Side-chain replacements in a minibinder against a 3D domain-containing protein

The target was a 3D domain-containing protein from the Patescibacteria group, and the sequence used may represent one domain of it. The binding site combined strand residues near the amino terminus with several loops bearing aromatic, small nonpolar and polar side chains.

Target sequence: MPPTPKPDWKWQVRVPITAYNSDPWQTDDTPFITASGTHVRDGIVAANFLPIGTKVRIPALFGDKEFVVEDRMNARYAQAMDIWMEDRQAARQFGRKHALVEVY

Starting design, a 64-residue minibinder: HLMKKMMKLNKEEMEMAKHAAKLADEIAKEQGLSKKEKQEALNMMLKGMEEQYAEERAKLIAAQ

All structures and outcomes described here were predictions, with no affinity measurements behind them. In the starting model, the binder's first helix ran from target Ala78 and Gln79 to the strand carrying Trp11, Gln12 and Val13. Its second helix extended from target Lys10 and Trp11 to Pro51 and Arg72. Each mutant was compared with the parent, meaning the best design up to that point.

The first mutant changed glutamine 31 to lysine in the binder's first helix. The glutamine had rested against target Gln12 and hydrogen-bonded to its backbone. Predicted affinity decreased, and the replacement was dropped. The mutant could not be placed reliably on the target, so loss of the amide's backbone bond was only a possible explanation.

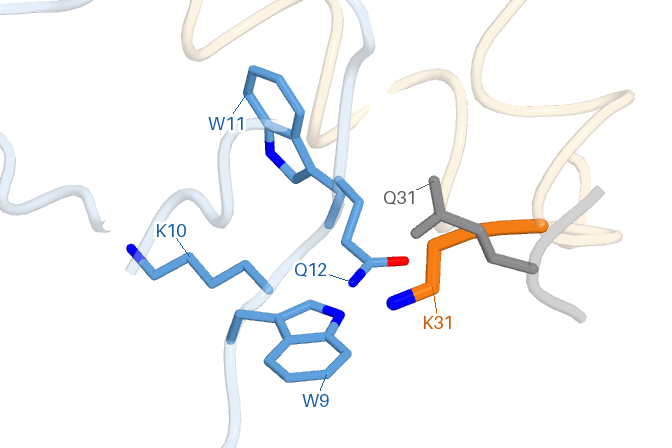
Binder glutamine 31 to lysine near target Trp9, Lys10, Trp11 and Gln12, with the old side chain gray, the new one orange and target residues blue. Dashes in these pictures mark polar contacts in a single prediction; only those that persist from model to model count as bonds in the text.

Earlier in the same helix, a replacement of methionine 16 to isoleucine altered a side chain that touched target Ala78. Predicted affinity was essentially unchanged, and the parent was retained. Isoleucine also reached Ala78, suggesting that either hydrophobic residue could supply this contact.

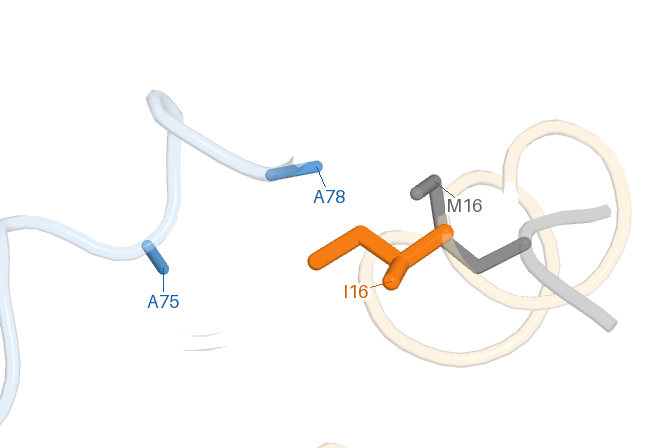
Binder methionine 16 to isoleucine, with target Ala75 and Ala78.

Binder His19, also in the first helix, formed a hydrogen bond with target Gln79. Changing histidine 19 to methionine left predicted affinity about level, so histidine stayed. The methionine bonded to Gln79 through its own backbone, which may have made the imidazole ring dispensable.

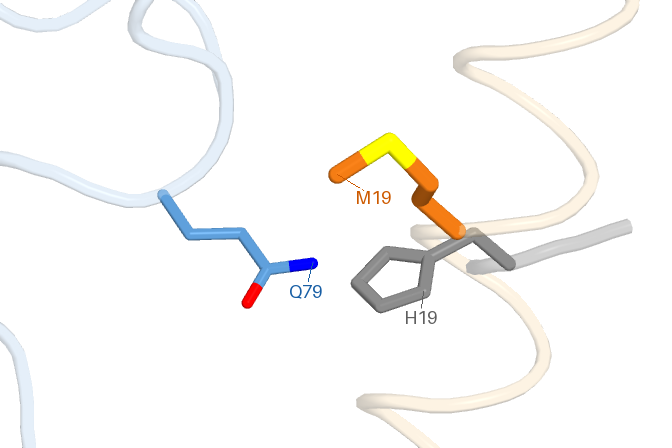
Binder histidine 19 to methionine, beside target Gln79.

The replacement of glutamine 31 to asparagine shortened the side chain that bonded to the backbone of target Gln12. There was no clear shift in predicted affinity, and the parent stood. Asparagine preserved that bond and touched target Trp11 and Gln12, consistent with an amide of either length serving here. Elsewhere, binder His19, Leu23 and Gly48 gained contacts with target Ala78, Phe49 and Arg72, respectively. Binder Lys47 and Glu51 lost contact with target Pro51, and Glu51 also lost its bond to the Ile52 backbone.

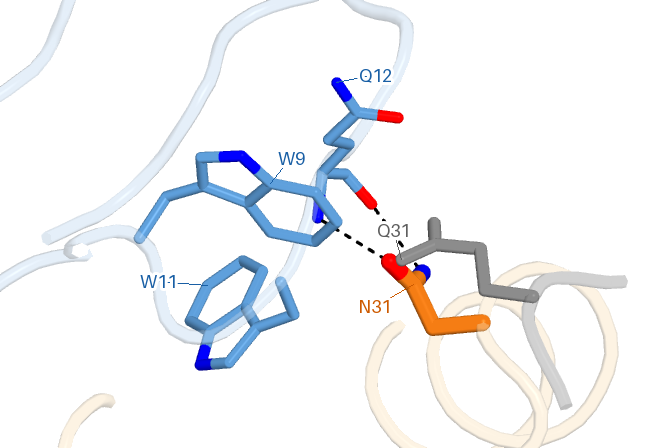
Binder glutamine 31 to asparagine, with target Trp9, Trp11 and Gln12.

In the second helix, binder Met45 lay against target Trp11. The change of methionine 45 to glutamine decreased predicted affinity and was not kept. No dependable bound arrangement emerged, but a polar amide would plausibly cover the indole ring less well than the nonpolar methionine had.

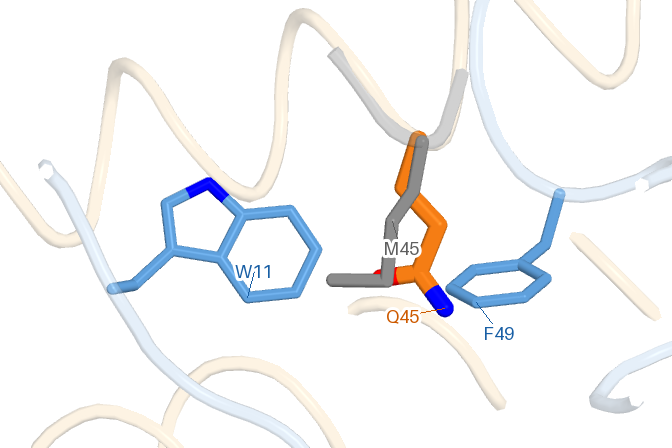
Binder methionine 45 to glutamine, overlaid on the parent's pose beside target Trp11 and Phe49.

Another mutant changed histidine 19 to phenylalanine, putting a nonpolar ring where the binder had hydrogen-bonded to target Gln79. Predicted affinity stayed near that of the parent, which was retained. Phenylalanine only grazed Gln79, suggesting that the original bond contributed little.

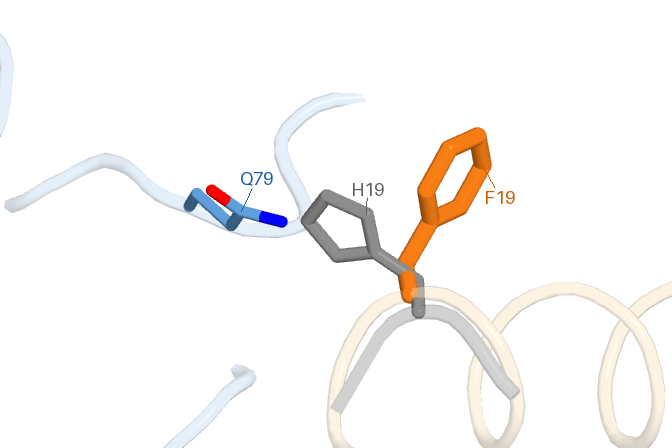
Binder histidine 19 to phenylalanine, beside target Gln79.

Binder Lys47 leaned on target Pro51 from the second helix. Changing lysine 47 to arginine made no appreciable difference to predicted affinity, and lysine remained. Arginine maintained the proline contact, as might be expected of another long, basic side chain. A new bond from the backbone of binder Gly48 to target Arg72 brought no evident benefit.

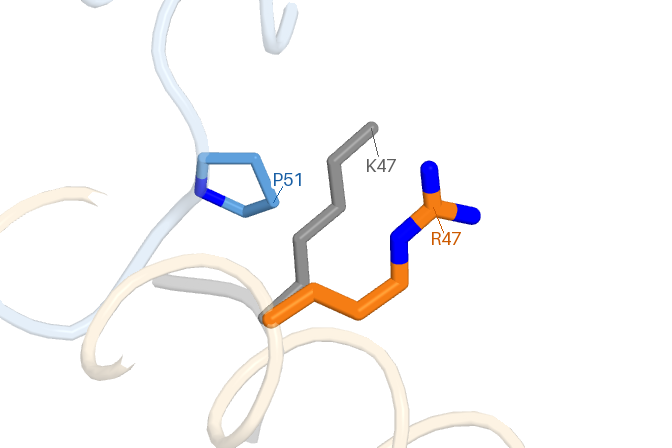
Binder lysine 47 to arginine, next to target Pro51.

The replacement of glutamate 40 to glutamine neutralized a second-helix residue that touched target Lys10 and formed a salt bridge with it. Predicted affinity held steady, and the parent was kept. Glutamine still lay against Lys10 without the charge pairing, so the salt bridge appeared to be of minor importance.

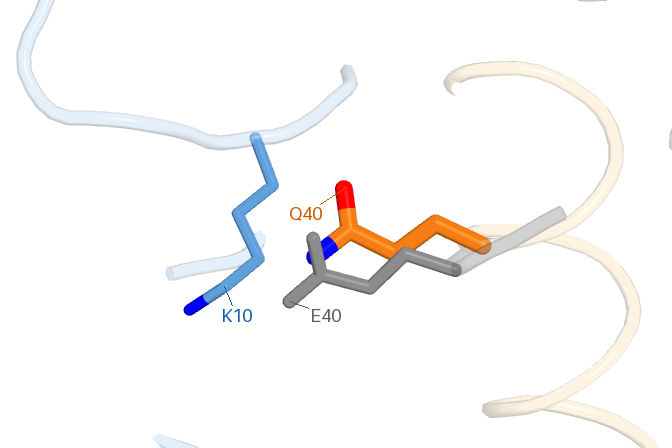
Binder glutamate 40 to glutamine, next to target Lys10.

One turn away, binder Glu37 made only marginal contact with target Lys6. Reversing its charge, from glutamate 37 to arginine, left predicted affinity much the same and was not carried forward. Arginine settled against target Lys10, where any gain in packing may have been offset by bringing like charges together.

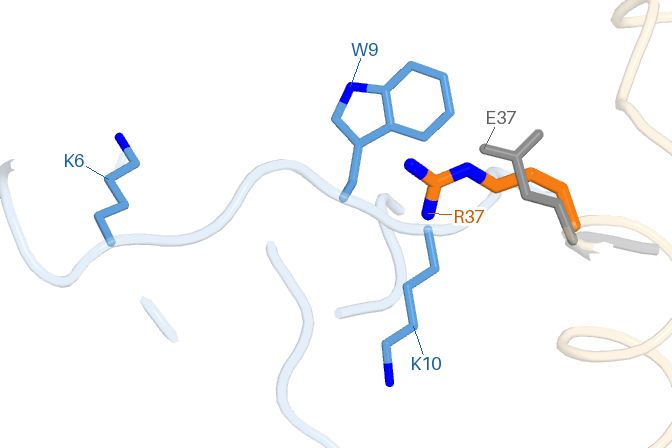
Binder glutamate 37 to arginine, with target Lys6, Trp9 and Lys10.

Farther along the second helix, the change of glutamine 52 to threonine affected a residue that lightly brushed target Asn48, Arg72 and Ala75. Predicted affinity increased greatly, and this mutant became the parent. Threonine fitted against Asn48 and formed hydrogen bonds with its backbone and with Arg72, while binder Glu56 gained contact with target Ala75. A hydroxyl held close to the helix probably met these loops more readily than the long, flexible glutamine could.

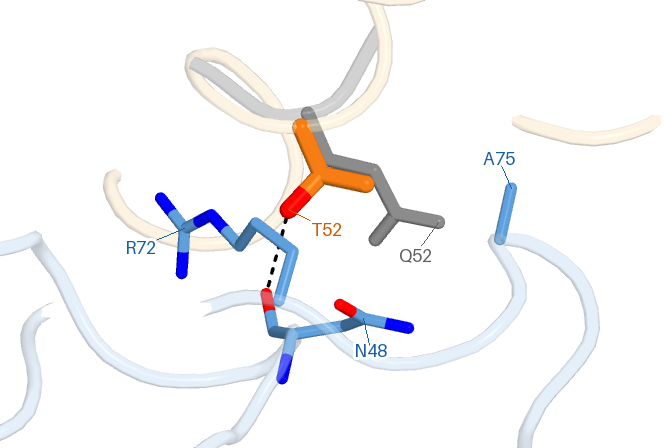
Binder glutamine 52 to threonine, among target Asn48, Arg72 and Ala75.

Binder Ile27, in the first helix, sat against target Trp11 and Val13. A large decrease in predicted affinity followed the change of isoleucine 27 to glutamate, which was discarded. The model gave no trustworthy placement for this mutant. The likely cause was the cost of putting a carboxylate against a nonpolar patch of the strand.

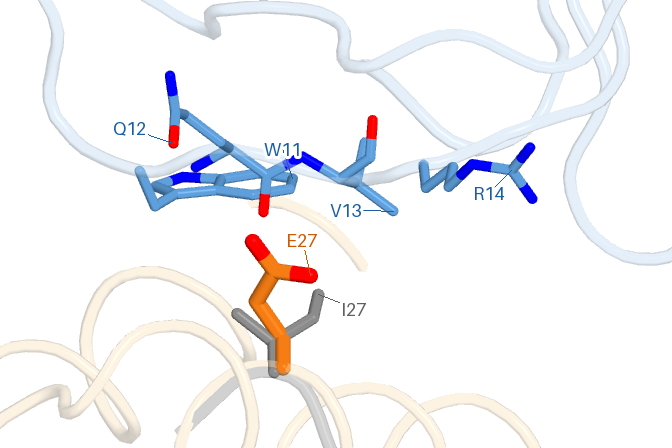
Binder isoleucine 27 to glutamate, overlaid on the parent's pose with target Trp11, Gln12, Val13 and Arg14.

The replacement of alanine 41 to glycine removed a second-helix methyl group that touched target Trp11. Predicted affinity decreased sharply, and alanine was retained. Glycine scarcely reached the ring, and the salt bridge from binder Glu40 to target Lys10 disappeared, although binder Met44 gained contacts with target Leu50 and Pro51. Both poorer packing and glycine's tendency to destabilize helices could have contributed.

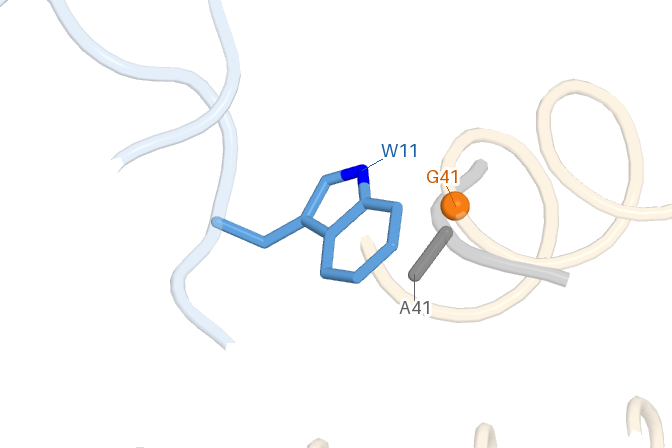
Binder alanine 41 to glycine, beside target Trp11.

The change of alanine 41 to leucine placed a larger side chain at the same contact with target Trp11. This also produced a large decrease in predicted affinity and was rejected. Leucine touched Trp11, but binder Met45 no longer did. Binder Glu40 again lost its salt bridge, and Met44 again gained contacts with target Leu50 and Pro51. The extra bulk probably disturbed the neighboring packing, and the two mutants together suggested a space suited to a methyl group.

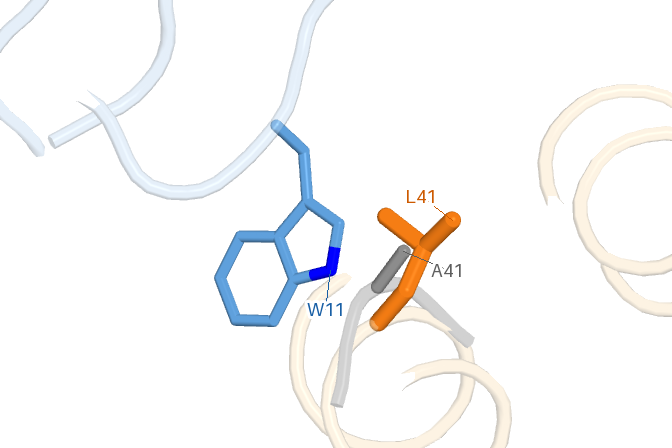
Binder alanine 41 to leucine, beside target Trp11.

In the parent carrying Thr52, binder Met16 had no persistent contact with the target. Changing methionine 16 to valine increased predicted affinity, and the mutant became the new parent. Valine rested against target Ala78, perhaps more steadily than the flexible methionine. Isoleucine had made the same contact without benefit, but in a parent whose methionine already reached Ala78, so the difference could have reflected either the background or side-chain size.

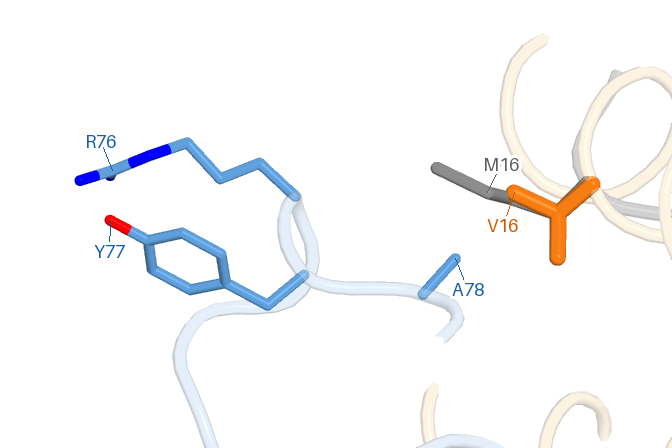
Binder methionine 16 to valine, with target Arg76, Tyr77 and Ala78.

The replacement of glutamine 31 to histidine was made where the binder still bonded to the backbone of target Gln12. Predicted affinity decreased, so glutamine stayed. Histidine touched target Gln12 and Leu100 and hydrogen-bonded to Gln12, though no longer to its backbone. Binder Glu56 also lost contact with target Ala75. Taken with the lysine and asparagine mutants, this suggested that the bond to the strand backbone was the useful feature.

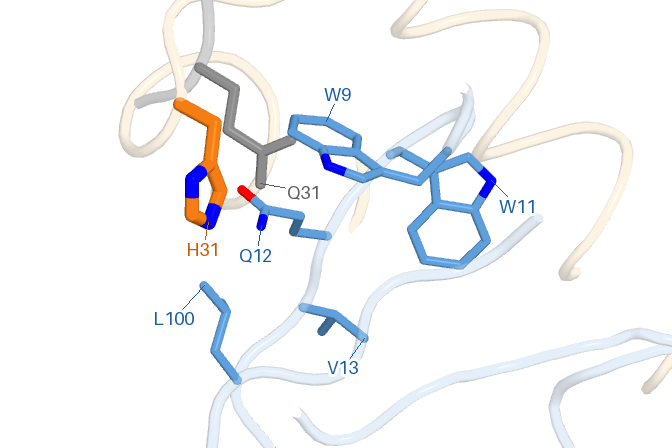
Binder glutamine 31 to histidine, with target Trp11, Gln12, Val13 and Leu100.

Binder Ala20, in the first helix, made only glancing contact with target Gln79. With the change of alanine 20 to tyrosine, predicted affinity increased greatly, and the replacement was carried forward. Tyrosine lay against target Phe49 and Ala78 and hydrogen-bonded to the Ala78 backbone, probably filling space that alanine had left open. Binder Met44 and Thr52 gained contacts with target Pro51 and Ala75, respectively. These gains apparently outweighed the loss of binder Met49's contact with Phe49 and of Thr52's bond to the target Asn48 backbone.

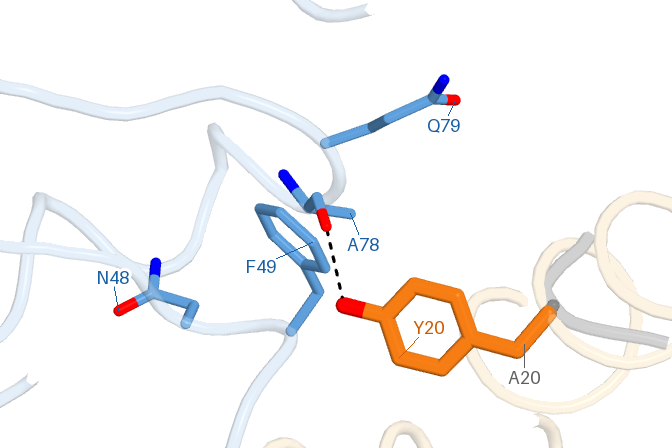
Binder alanine 20 to tyrosine, among target Asn48, Phe49, Ala78 and Gln79.

From the second helix, binder Met44 contacted target Trp11, Pro51 and Val103. Changing methionine 44 to isoleucine left predicted affinity about the same, and the parent was retained. Isoleucine reached Trp11 and Pro51 but not Val103, while binder Thr52 regained its bond to the target Asn48 backbone. A shorter hydrophobic side chain thus seemed adequate here.

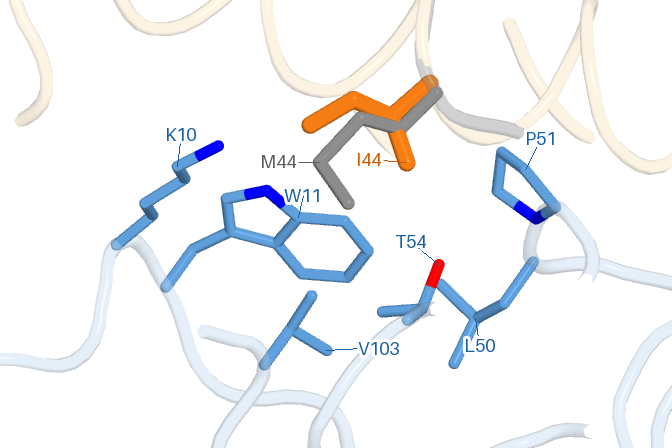
Binder methionine 44 to isoleucine, with target Trp11, Leu50, Pro51 and Val103.

The best design overall carried three replacements: glutamine 52 to threonine, methionine 16 to valine and alanine 20 to tyrosine. Its predicted affinity was far higher than that of the starting design, and its interface was modelled with confidence.

Final sequence: HLMKKMMKLNKEEMEVAKHYAKLADEIAKEQGLSKKEKQEALNMMLKGMEETYAEERAKLIAAQ

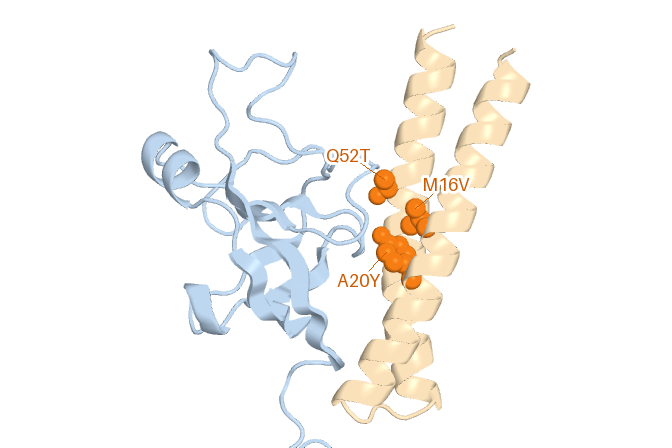
The whole final complex, with the target pale blue, the binder pale orange and the replaced binder side chains Val16, Tyr20 and Thr52 as orange spheres.

Overall, the predictions favored a binder that surrounded target Trp11 with nonpolar side chains of suitable size. Binder Ile27 and Met45 supplied bulk, Ala41 supplied a closely fitting methyl group, and position 44 accepted methionine or isoleucine. Beside this cluster, position 31 was best served by an amide, either glutamine or asparagine, that could bond to the backbone of target Gln12.

At the target's loops, the predictions favored tyrosine at binder position 20 to span Phe49 and Ala78, valine at 16 against Ala78, and threonine at 52 against Asn48 and Ala75. The threonine's hydrogen bonds were absent from the final model, so its compact shape may have mattered as much as its hydroxyl. Binder positions 19, 37, 40 and 47 tolerated the replacements tried, including changes of charge at 37 and 40. The changes to avoid, by these predictions, were a charged residue at 27, a polar one at 45, glycine or a bulky side chain at 41, and lysine or histidine in place of the amide at 31.